# Nanobody recognition of the bacterial protein RaiA

The surface covered by this nanobody was a patch of β-strands, edged by loops and helical residues, on the bacterial ribosome-associated translation inhibitor RaiA. It offered aromatic and aliphatic side chains, charged groups and accessible backbone.

Target sequence: MLPVQITVRDFDLSPAVEDHIRKRAEKLTRVCRRVSSCRVVIELPQKHKHQGKLYNVRLDITVPGKELAVTRKCDEDIYVAIRDAFNAVERQLEEHSHIRQGRVKTHHHVMHGYVARLIAKEGYGFIRGVDGTEYYFSITNVHYPHFNQLLVGDAVEYTAEAVNEGWQAHHVVRERYNNHAEL

Starting nanobody (VHH): EVQLLESGGGEVQPGGSLRLSCAASGFTLGRYAMSWYRQAPGKQREWVSTILPSGSTGYAESVKGRFTISRDNAKNTLYLQMSSLRAEDTAVYYCARVGRRPADGTSGDAGFVWGQGTLVTVKP

In silico complex, binder last:
């Protein structure tokens, strides 16, 4: 029915958790009948900053002609992380239904900017886009490198989405340069 | 030592053109995000344009279509080509390097390197 791909990094996923993911994914079609695929990536980032293990759950959802992505905050309880990720996707799918009526702005193309601020102990920062706009991002929006390896001033690529009172960056990736030496 | 030196400012009639230069020393310009800012009398410094190491560029809405940022990596020099100048473009223009540094909770411009500025006057 709905194709669900589950990728797990750095730990073994129990059958019970896998079944829970698949059941939550099936419910997505009740929110939006046009959902055609669901990709789930679960990883266990380096523990050590605060306490315990923090699971990071990411979802990639496909509707015809578009891909939506949700990056969720880590949680020590894998079920809470999964719940929070799917709850966020469900809200996006509801907004997607309203977007078909032409009301919400999204930048689908790759955008460019630099990291303007990092609040490392809170796990978020801001990108100054070359369009002059500031874009919020969190640890869960960063694809590469890990958030902890970002520097203020790093040039980045990202996509952007209008949210409540501003813009949020997604799929944040540090730009690669042939010459890395100067700091 | 890291230094930025702007030049090319002057007086110009409305509709005229100027090219500003920013000579960089002490670092490889093409490896940093570089920006132009301007400050009109009695106003706060405002962003004008940025060029990233990748070559991607961006402009403030007030100058888009009239100003072009560029660089010459062989000369280690940043440029701002200004055309169709207007009275409201009158300001001191500053070249800035965006610093690359670890997170430390400070504001985003704490690691910027600034030049001394060059004055552009567009006569009414």
């Amino acid at each position: 029915m709905l194709p669900v791909q589950i990728t797990v990094r750095d730990f073994d996923l129990s059958p019970a958790v896998e079944d829970h993911i698949r059941k939550r994914a099936e419910k997505l079609t009740r929110v939006c009948r046009r959902v055609s695929s669901c990709r789930v990536v679960i990883e266990l980032p380096q523990k050590h900053k605060h306490q315990g293990k923090l699971y990071n759950v990411r979802l990639d959802i496909t509707v015809p002609g578009k891909e939506l992505a949700v990056t969720r905050k880590c949680d020590e309880d894998i079920y809470v992380a999964i719940r929070d990720a799917f709850n966020a996707v469900e809200r996006q799918l509801e907004e997607h239904s309203h977007i078909r009526q032409g009301r919400v702005k999204t930048h689908h193309h790759v955008m460019h900017g630099y990291v303007a601020r990092l609040i490392a102990k809170e796990g978020y920062g801001f990108i100054r886009g070359v369009d002059g706009t500031e874009y919020y991002f969190s640890i869960t929006n960063v694809h590469y490198p890990h958030f902890n390896q970002l520097l203020v001033g790093d040039a980045v690529e990202y996509t952007a989405e209008a949210v409540n009172e501003g813009w949020q960056a997604h799929h944040v990736v540090r730009e690669r340069y042939n010459n890395h030496a100067e700091l | 030592e890291v230094q930025l030196l702007e030049s090319g400012g002057g007086e110009v009639q409305p509709g005229g053109s100027l090219r500003l230069s920013c000579a960089a020393s002490g670092f490889t310009l093409g490896r940093y995000a570089m920006s132009w800012y301007r400050q009109a009398p009695g106003k706060q410094r405002e962003w004008v344009s940025t060029i990233l190491p990748s070559g991607s560029t961006g402009y403030a809405e007030s100058v888009k279509g009239r100003f072009t940022i560029s660089r010459d990596n062989a000369k280690n020099t940043l440029y701002l080509q200004m055309s169709s100048l207007r009275a409201e473009d009158t300001a001191v223009y500053y070249c800035a390097r965006v610093g690359r540094r670890p997170a430390d909770g400070t504001s985003g411009d704490a690691g910027f390197v600034w030049g001394q500025g060059t004055l552009v006057t567009v006569k009414p």

Residues are numbered sequentially along each chain, without an antibody numbering scheme. At the outset, the binder's CDR2 loop lay over target His112 to Tyr114 and reached Ala155 and Glu175, while CDR3 followed target Leu151 to Asp154. All structures and effects on binding were computed, and none was measured. Each mutant was made from the best sequence so far, called the working design, and compared with it.

## 1. A103N

Binder Ala103, in CDR3, rested against target Leu118. Edited by A103N, the nanobody was predicted to bind less strongly, and the start remained the working design. The mutant could not be placed reliably, but a larger, polar amide plausibly suited the leucine less well than a methyl group did.

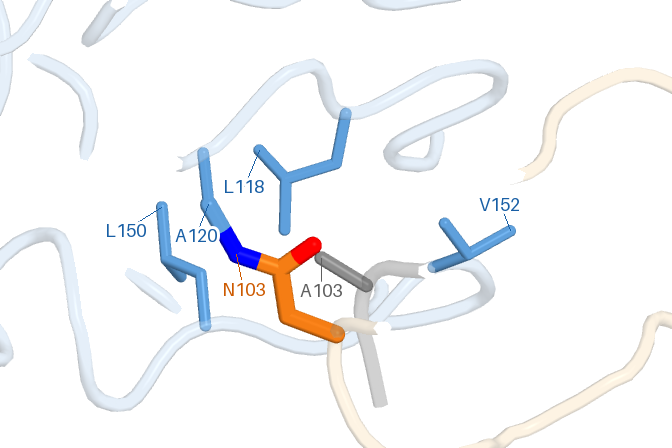
A103N near target Leu118 and Val152, with the old side chain in gray, the new one in orange and target residues in blue. Dashes in these pictures mark polar contacts in a single prediction; the text follows the consensus of the predictions, so the two can differ.

## 2. V98L/R100Y

Binder Val98 touched target Tyr114, while binder Arg100 lay against target Leu151 and Gly153, formed a salt bridge with Asp154 and sat near the like-charged Arg174. Binding was modelled for V98L/R100Y, which hurt it, and the pair was dropped. No dependable structure emerged. Tyrosine cannot supply the salt bridge, although the bulkier leucine may also have contributed.

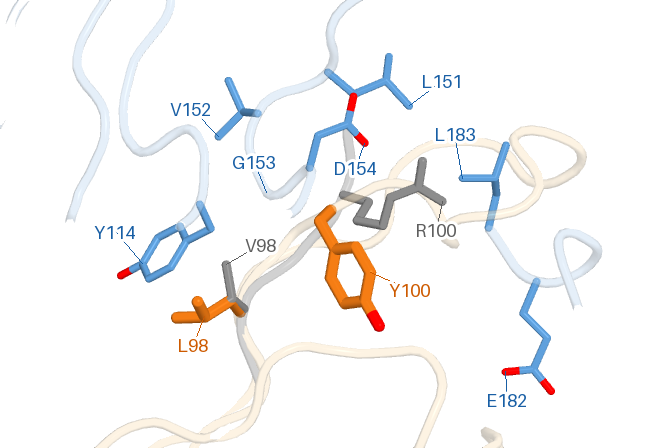
V98L/R100Y laid onto the earlier pose, near target Tyr114, Gly153 and Asp154.

## 3. R31F/P53M

Binder Arg31, in CDR1, contacted target Asn179, and binder Pro53, in CDR2, met target Ala155 and Tyr177. The R31F/P53M mutant was predicted to engage the target less strongly than the working design did and was set aside. Its placement was uncertain, and neither hydrophobic replacement could be singled out as the cause.

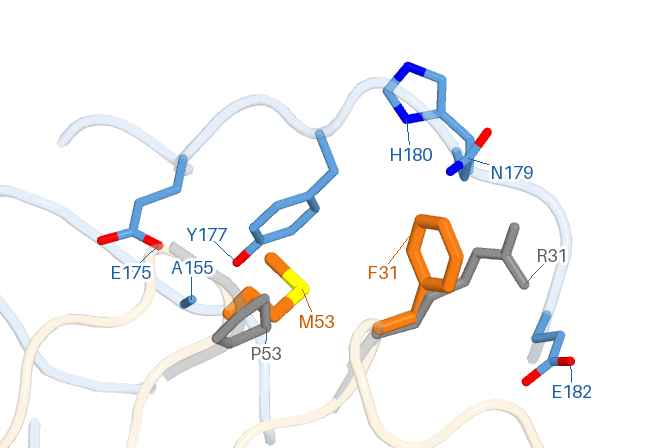
R31F/P53M laid onto the earlier pose, near target Ala155, Tyr177 and Asn179.

## 4. L52V/G105Y

Binder Leu52 nestled among target His112, Gly113, Tyr114 and Val130, whereas Gly105, in CDR3, only grazed target Leu118. With the working design as the baseline, L52V/G105Y lowered predicted affinity and was discarded. The new contacts were unresolved. Valine may have been too short to span the patch, or tyrosine too large for the loop.

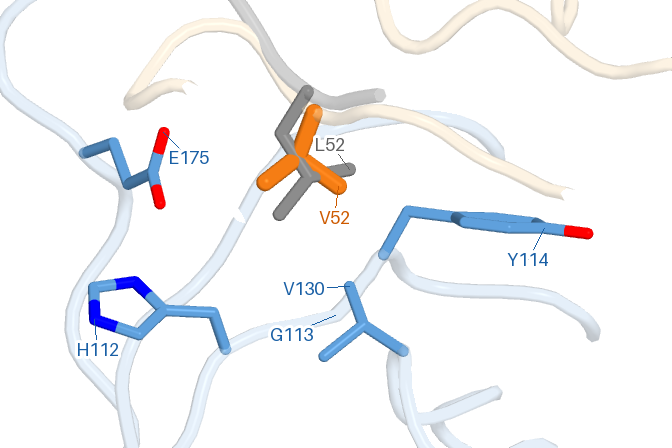
L52V among target His112, Gly113, Tyr114 and Val130.

## 5. P53V

The ring of binder Pro53 leaned on target Ala155 and Tyr177. When P53V was introduced, computed binding weakened, so proline stayed. No reliable bound arrangement was found. Because valine is also small and nonpolar, the loss suggested a need for proline's shape or its restraint on the backbone.

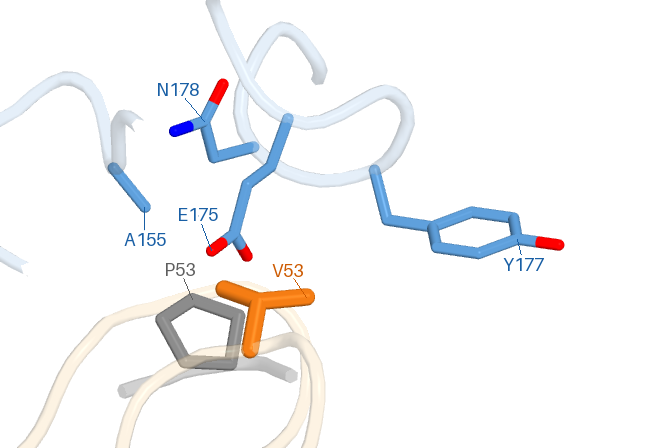
P53V beside target Ala155, Glu175 and Tyr177.

## 6. R100W/G108M

In CDR3, Arg100 paired with target Asp154, and Gly108 brushed target Ala116, Arg117 and Val152. With R100W/G108M in the binder, predicted affinity fell, and neither edit was kept. The complex was poorly defined. Removing the charge and crowding the glycine site were both possible causes.

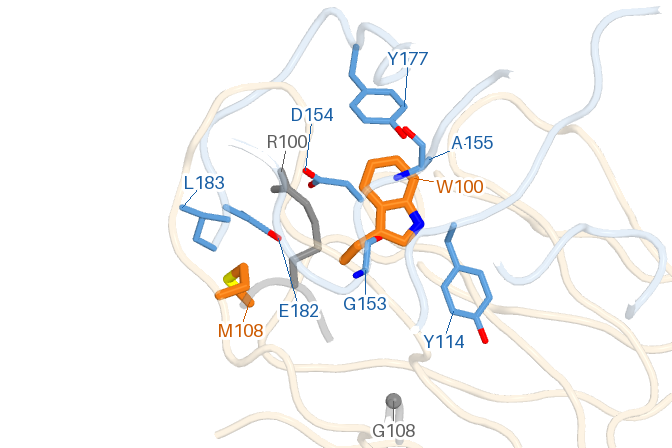
R100W/G108M laid onto the earlier pose, near target Tyr114, Gly153 and Asp154.

## 7. L52D/P53L

Binder Leu52 covered the patch around target Tyr114 and Val130, and its neighbour Pro53 met target Ala155 and Tyr177. Edited by L52D/P53L, the nanobody was expected to bind less strongly, and the working design stood. Its position on RaiA was unclear. Burying a carboxylate against a largely nonpolar surface is usually costly, but losing proline could also have been responsible.

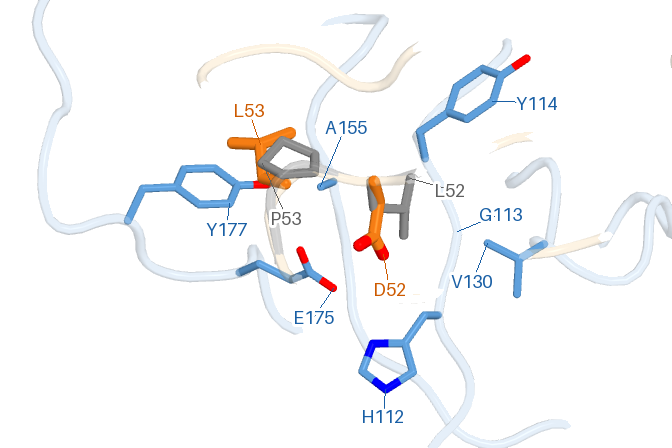
L52D/P53L laid onto the earlier pose, near target Tyr114, Val130, Ala155 and Tyr177.

## 8. G99E

Binder Gly99, in CDR3, made only glancing contact with target Val152 and Gly153. Binding was computed for G99E, which helped it greatly, and this mutant became the working design.

Glu99 itself remained just as peripheral, but contacts changed elsewhere. Binder Gly108 gained a backbone-to-backbone hydrogen bond with target Leu118, binder Asp109 settled against target Arg117, and binder Ser54 added a backbone hydrogen bond to target Glu175. Binder Arg100 also no longer lay near the positive charge of target Arg174. The benefit therefore seemed indirect, perhaps because replacing a flexible glycine favored a better-fitting loop conformation.

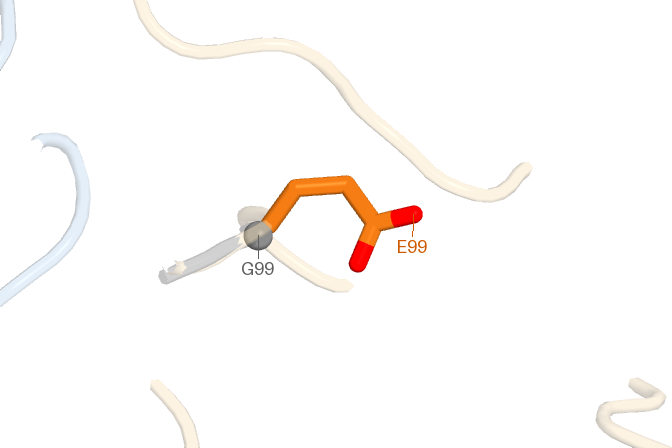
G99E, with the old binder laid onto the new pose and no target residue close enough to be drawn.

## 9. V98A/G108L

Binder Val98 contacted target Tyr114, and binder Gly108 now shared a backbone hydrogen bond with target Leu118. The V98A/G108L mutant was predicted to engage the target far less strongly than the working design did and was rejected. No trustworthy placement was obtained. Alanine may have left a gap at the aromatic ring, or leucine may have held the backbones apart.

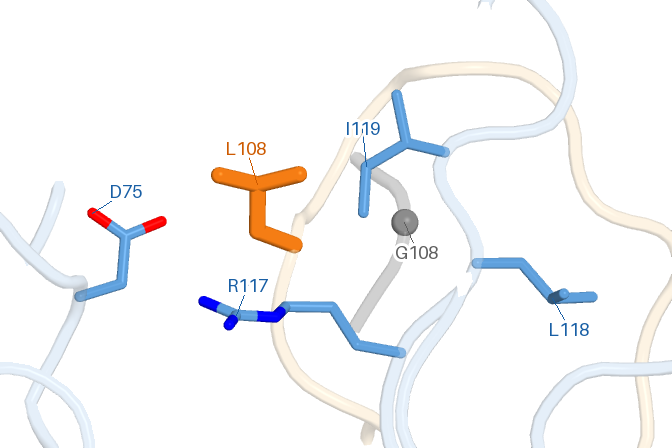
G108L laid onto the earlier pose, near target Arg117, Leu118 and Ile119.

## 10. R31G/T57Q

Binder Arg31 by now lay against target His180, while Thr57, in CDR2, skimmed target Val130. Relative to the working design, R31G/T57Q raised predicted affinity, and both edits were carried forward alongside G99E.

Gly31 made no persistent target contact, and Gln57 still only skimmed target Val130. Framework Trp47 of the binder gained contact with target Asp131, while binder Ser54 lost its backbone hydrogen bond to target Glu175. These changes did not clearly explain the gain, which could be credited only to the pair.

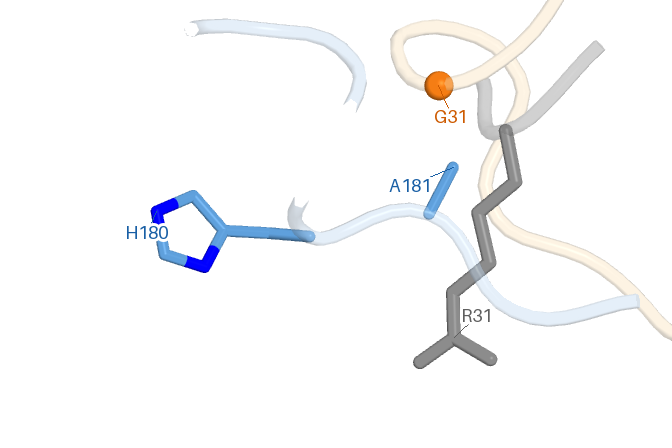
R31G beside target His180 and Ala181.

## 11. P53T

In the new working design, Pro53 rested on target Ala155. When P53T was introduced, modelled binding was greatly weakened, and proline was retained. The mutant's contacts could not be assigned. Like valine, threonine branches near the backbone and lacks the ring that probably helped shape CDR2.

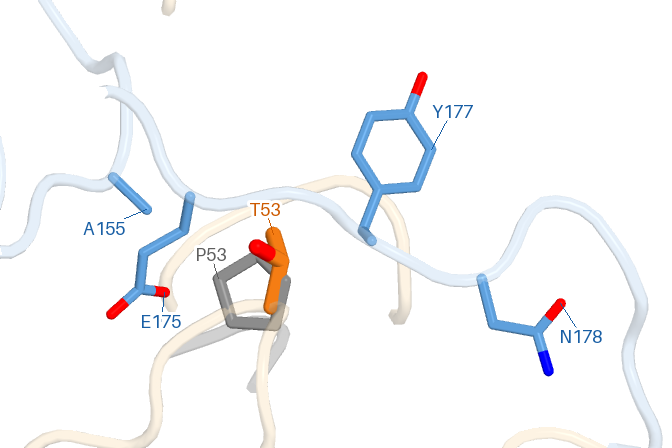
P53T near target Ala155, Glu175 and Tyr177.

## 12. S56R/G58P

In CDR2, Ser56 lay against target His112 and hydrogen-bonded to it, while Gly58 scarcely reached target Val130. With S56R/G58P in the binder, predicted affinity fell sharply, and the pair was abandoned. The binding geometry was uncertain. Arginine may have been too long for serine's close polar contact, or proline may have distorted the backbone.

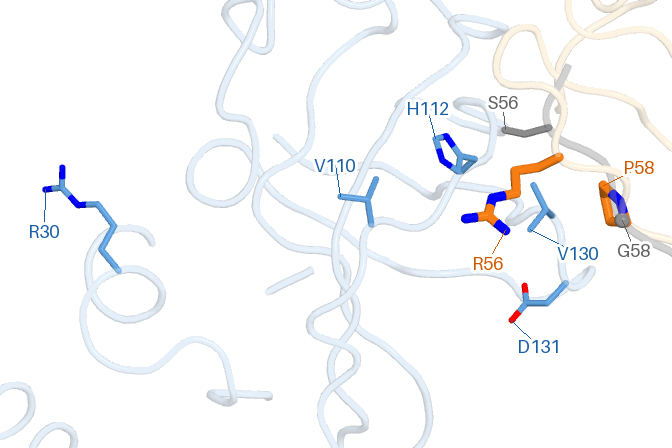
S56R/G58P near target His112, Val130 and Asp131.

## 13. P53F

Binder Pro53 presented a compact ring to target Ala155. Edited by P53F, the nanobody was predicted to bind far less strongly, and the edit was not adopted. No convincing complex resulted. Taken with valine and threonine, this suggested that a larger hydrophobic surface could not replace proline's geometry either.

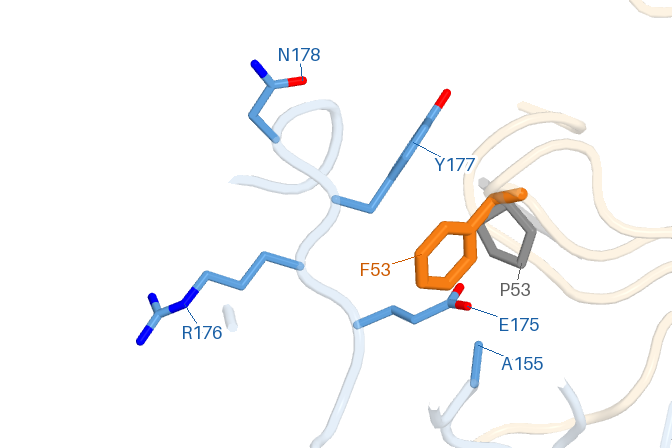
P53F near target Ala155, Glu175, Arg176 and Tyr177.

## 14. R100T

Binder Arg100 lay across target Gly153 and formed a salt bridge with Asp154. Binding was modelled for R100T, which hurt it severely, so arginine stayed.

Thr100 touched target Gly153 and His180, and binder Gly31 gained a backbone-to-backbone hydrogen bond with target Asn179. However, the salt bridge vanished, binder Ala33 and Leu52 lost contact with target Tyr114, and binder Trp47 left target Asp131. The charge pair thus appeared to help seat the wider interface.

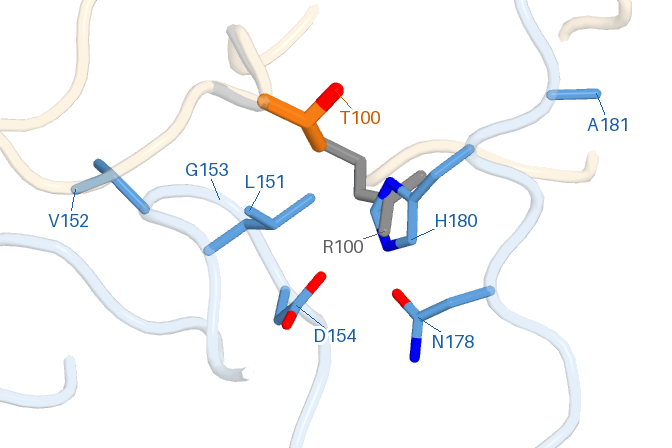
R100T beside target Gly153, Asp154 and His180.

## 15. P102R

Binder Pro102, in CDR3, sat against target Leu151. The P102R mutant was predicted to engage the target about as strongly as the working design did and was not carried forward. Arg102 only grazed that leucine, suggesting that close packing here was dispensable.

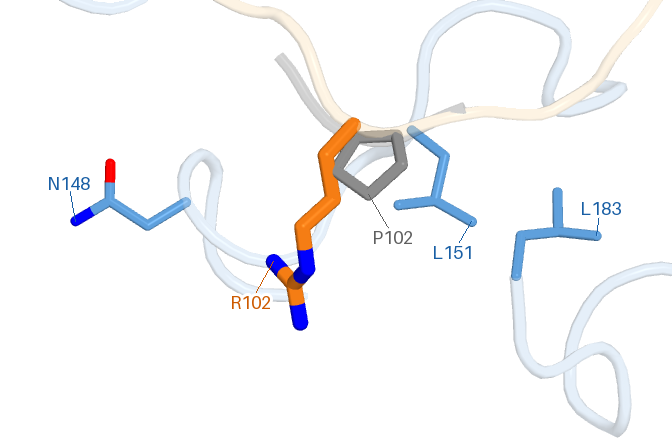
P102R near target Asn148, Leu151 and Leu183.

## 16. G58N/G105L

Binder Gly58 lightly touched target Val130, and binder Gly105 had no consistent partner. Against the working design, G58N/G105L greatly lowered predicted affinity and was discarded. The mutant could not be positioned with confidence, and the sparse original contacts did not explain the loss. One or both glycines may have allowed a backbone shape that larger residues resisted.

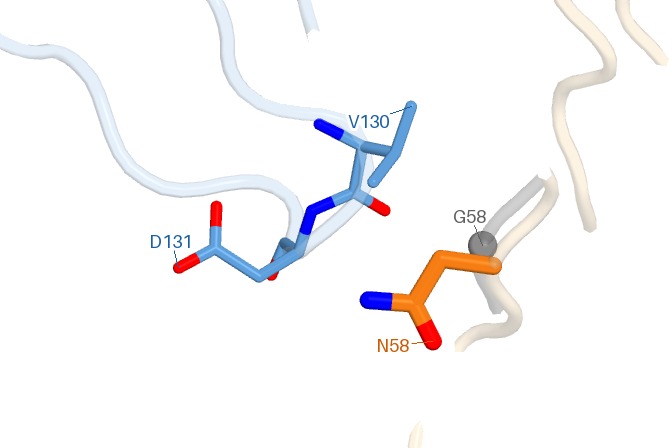
G58N beside target Val130 and Asp131.

## 17. P102L

Binder Pro102 still contacted Leu151, in a loop of the target. When P102L was introduced, computed binding weakened, and proline was kept. Leu102 preserved that contact, and binder Ser107 gained a hydrogen bond to target Arg117, so the contacts did not account for the decline. Since arginine had been tolerated, loss of the proline ring alone was an unlikely cause.

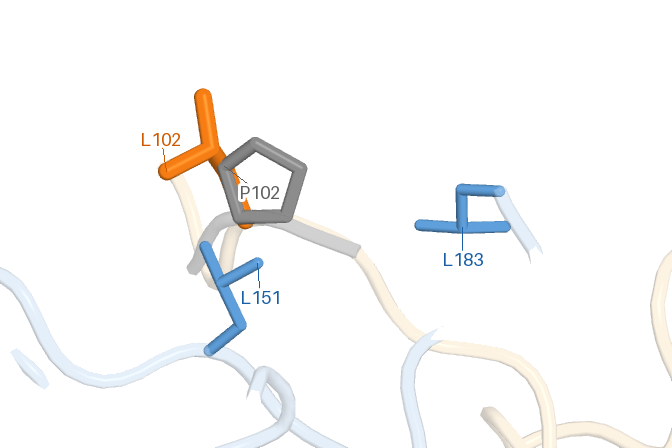
P102L beside target Leu151 and Leu183.

## The resulting design

The best design overall carried R31G/T57Q/G99E. It was predicted to bind far better than the start, with moderate confidence in the modelled interface.

Final sequence: EVQLLESGGGEVQPGGSLRLSCAASGFTLGGYAMSWYRQAPGKQREWVSTILPSGSQGYAESVKGRFTISRDNAKNTLYLQMSSLRAEDTAVYYCARVERRPADGTSGDAGFVWGQGTLVTVKP

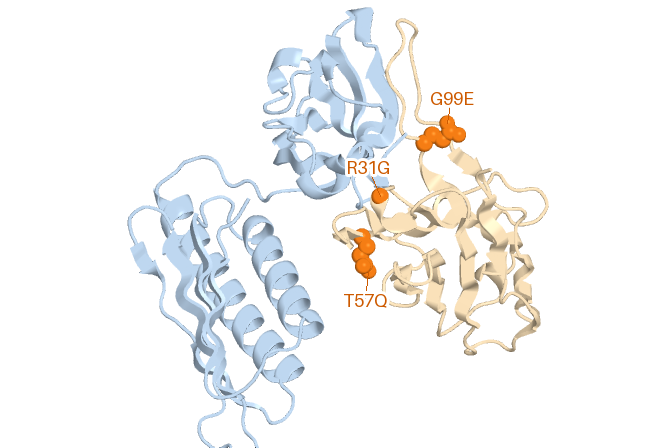
The whole final complex, with the target in pale blue, the binder in pale orange and side chains that differ from the start as orange spheres.

## What RaiA asked of a binder

The predictions favored nonpolar cover for target Tyr114, supplied by binder Ala33, Leu52 and Val98, with binder Trp47 against target Asp131 and Gly132. Single edits supported proline at binder position 53 against target Ala155, a long cationic side chain at 100 opposite target Asp154, and a small nonpolar one at 103 beside target Leu118.

Polar contacts completed the modelled interface. Binder Ser54 and Ser56 hydrogen-bonded to target Glu175 and His112, respectively, and binder Asp109 formed a salt bridge with target Arg117. The backbones of binder Arg101, Gly108 and Ala110 paired with those of target Val152, Leu118 and Ala116. The predictions also favored binder Glu99, and Gly31 together with Gln57, although these residues made little or no direct contact.

They argued against replacing binder Pro53 or Arg100, and against asparagine at 103 or leucine at 102, where arginine was tolerated. With less certainty, because the edits came in pairs, they also disfavored altering binder Leu52, Ser56 or Val98 and adding bulk at Gly58, Gly105 or Gly108.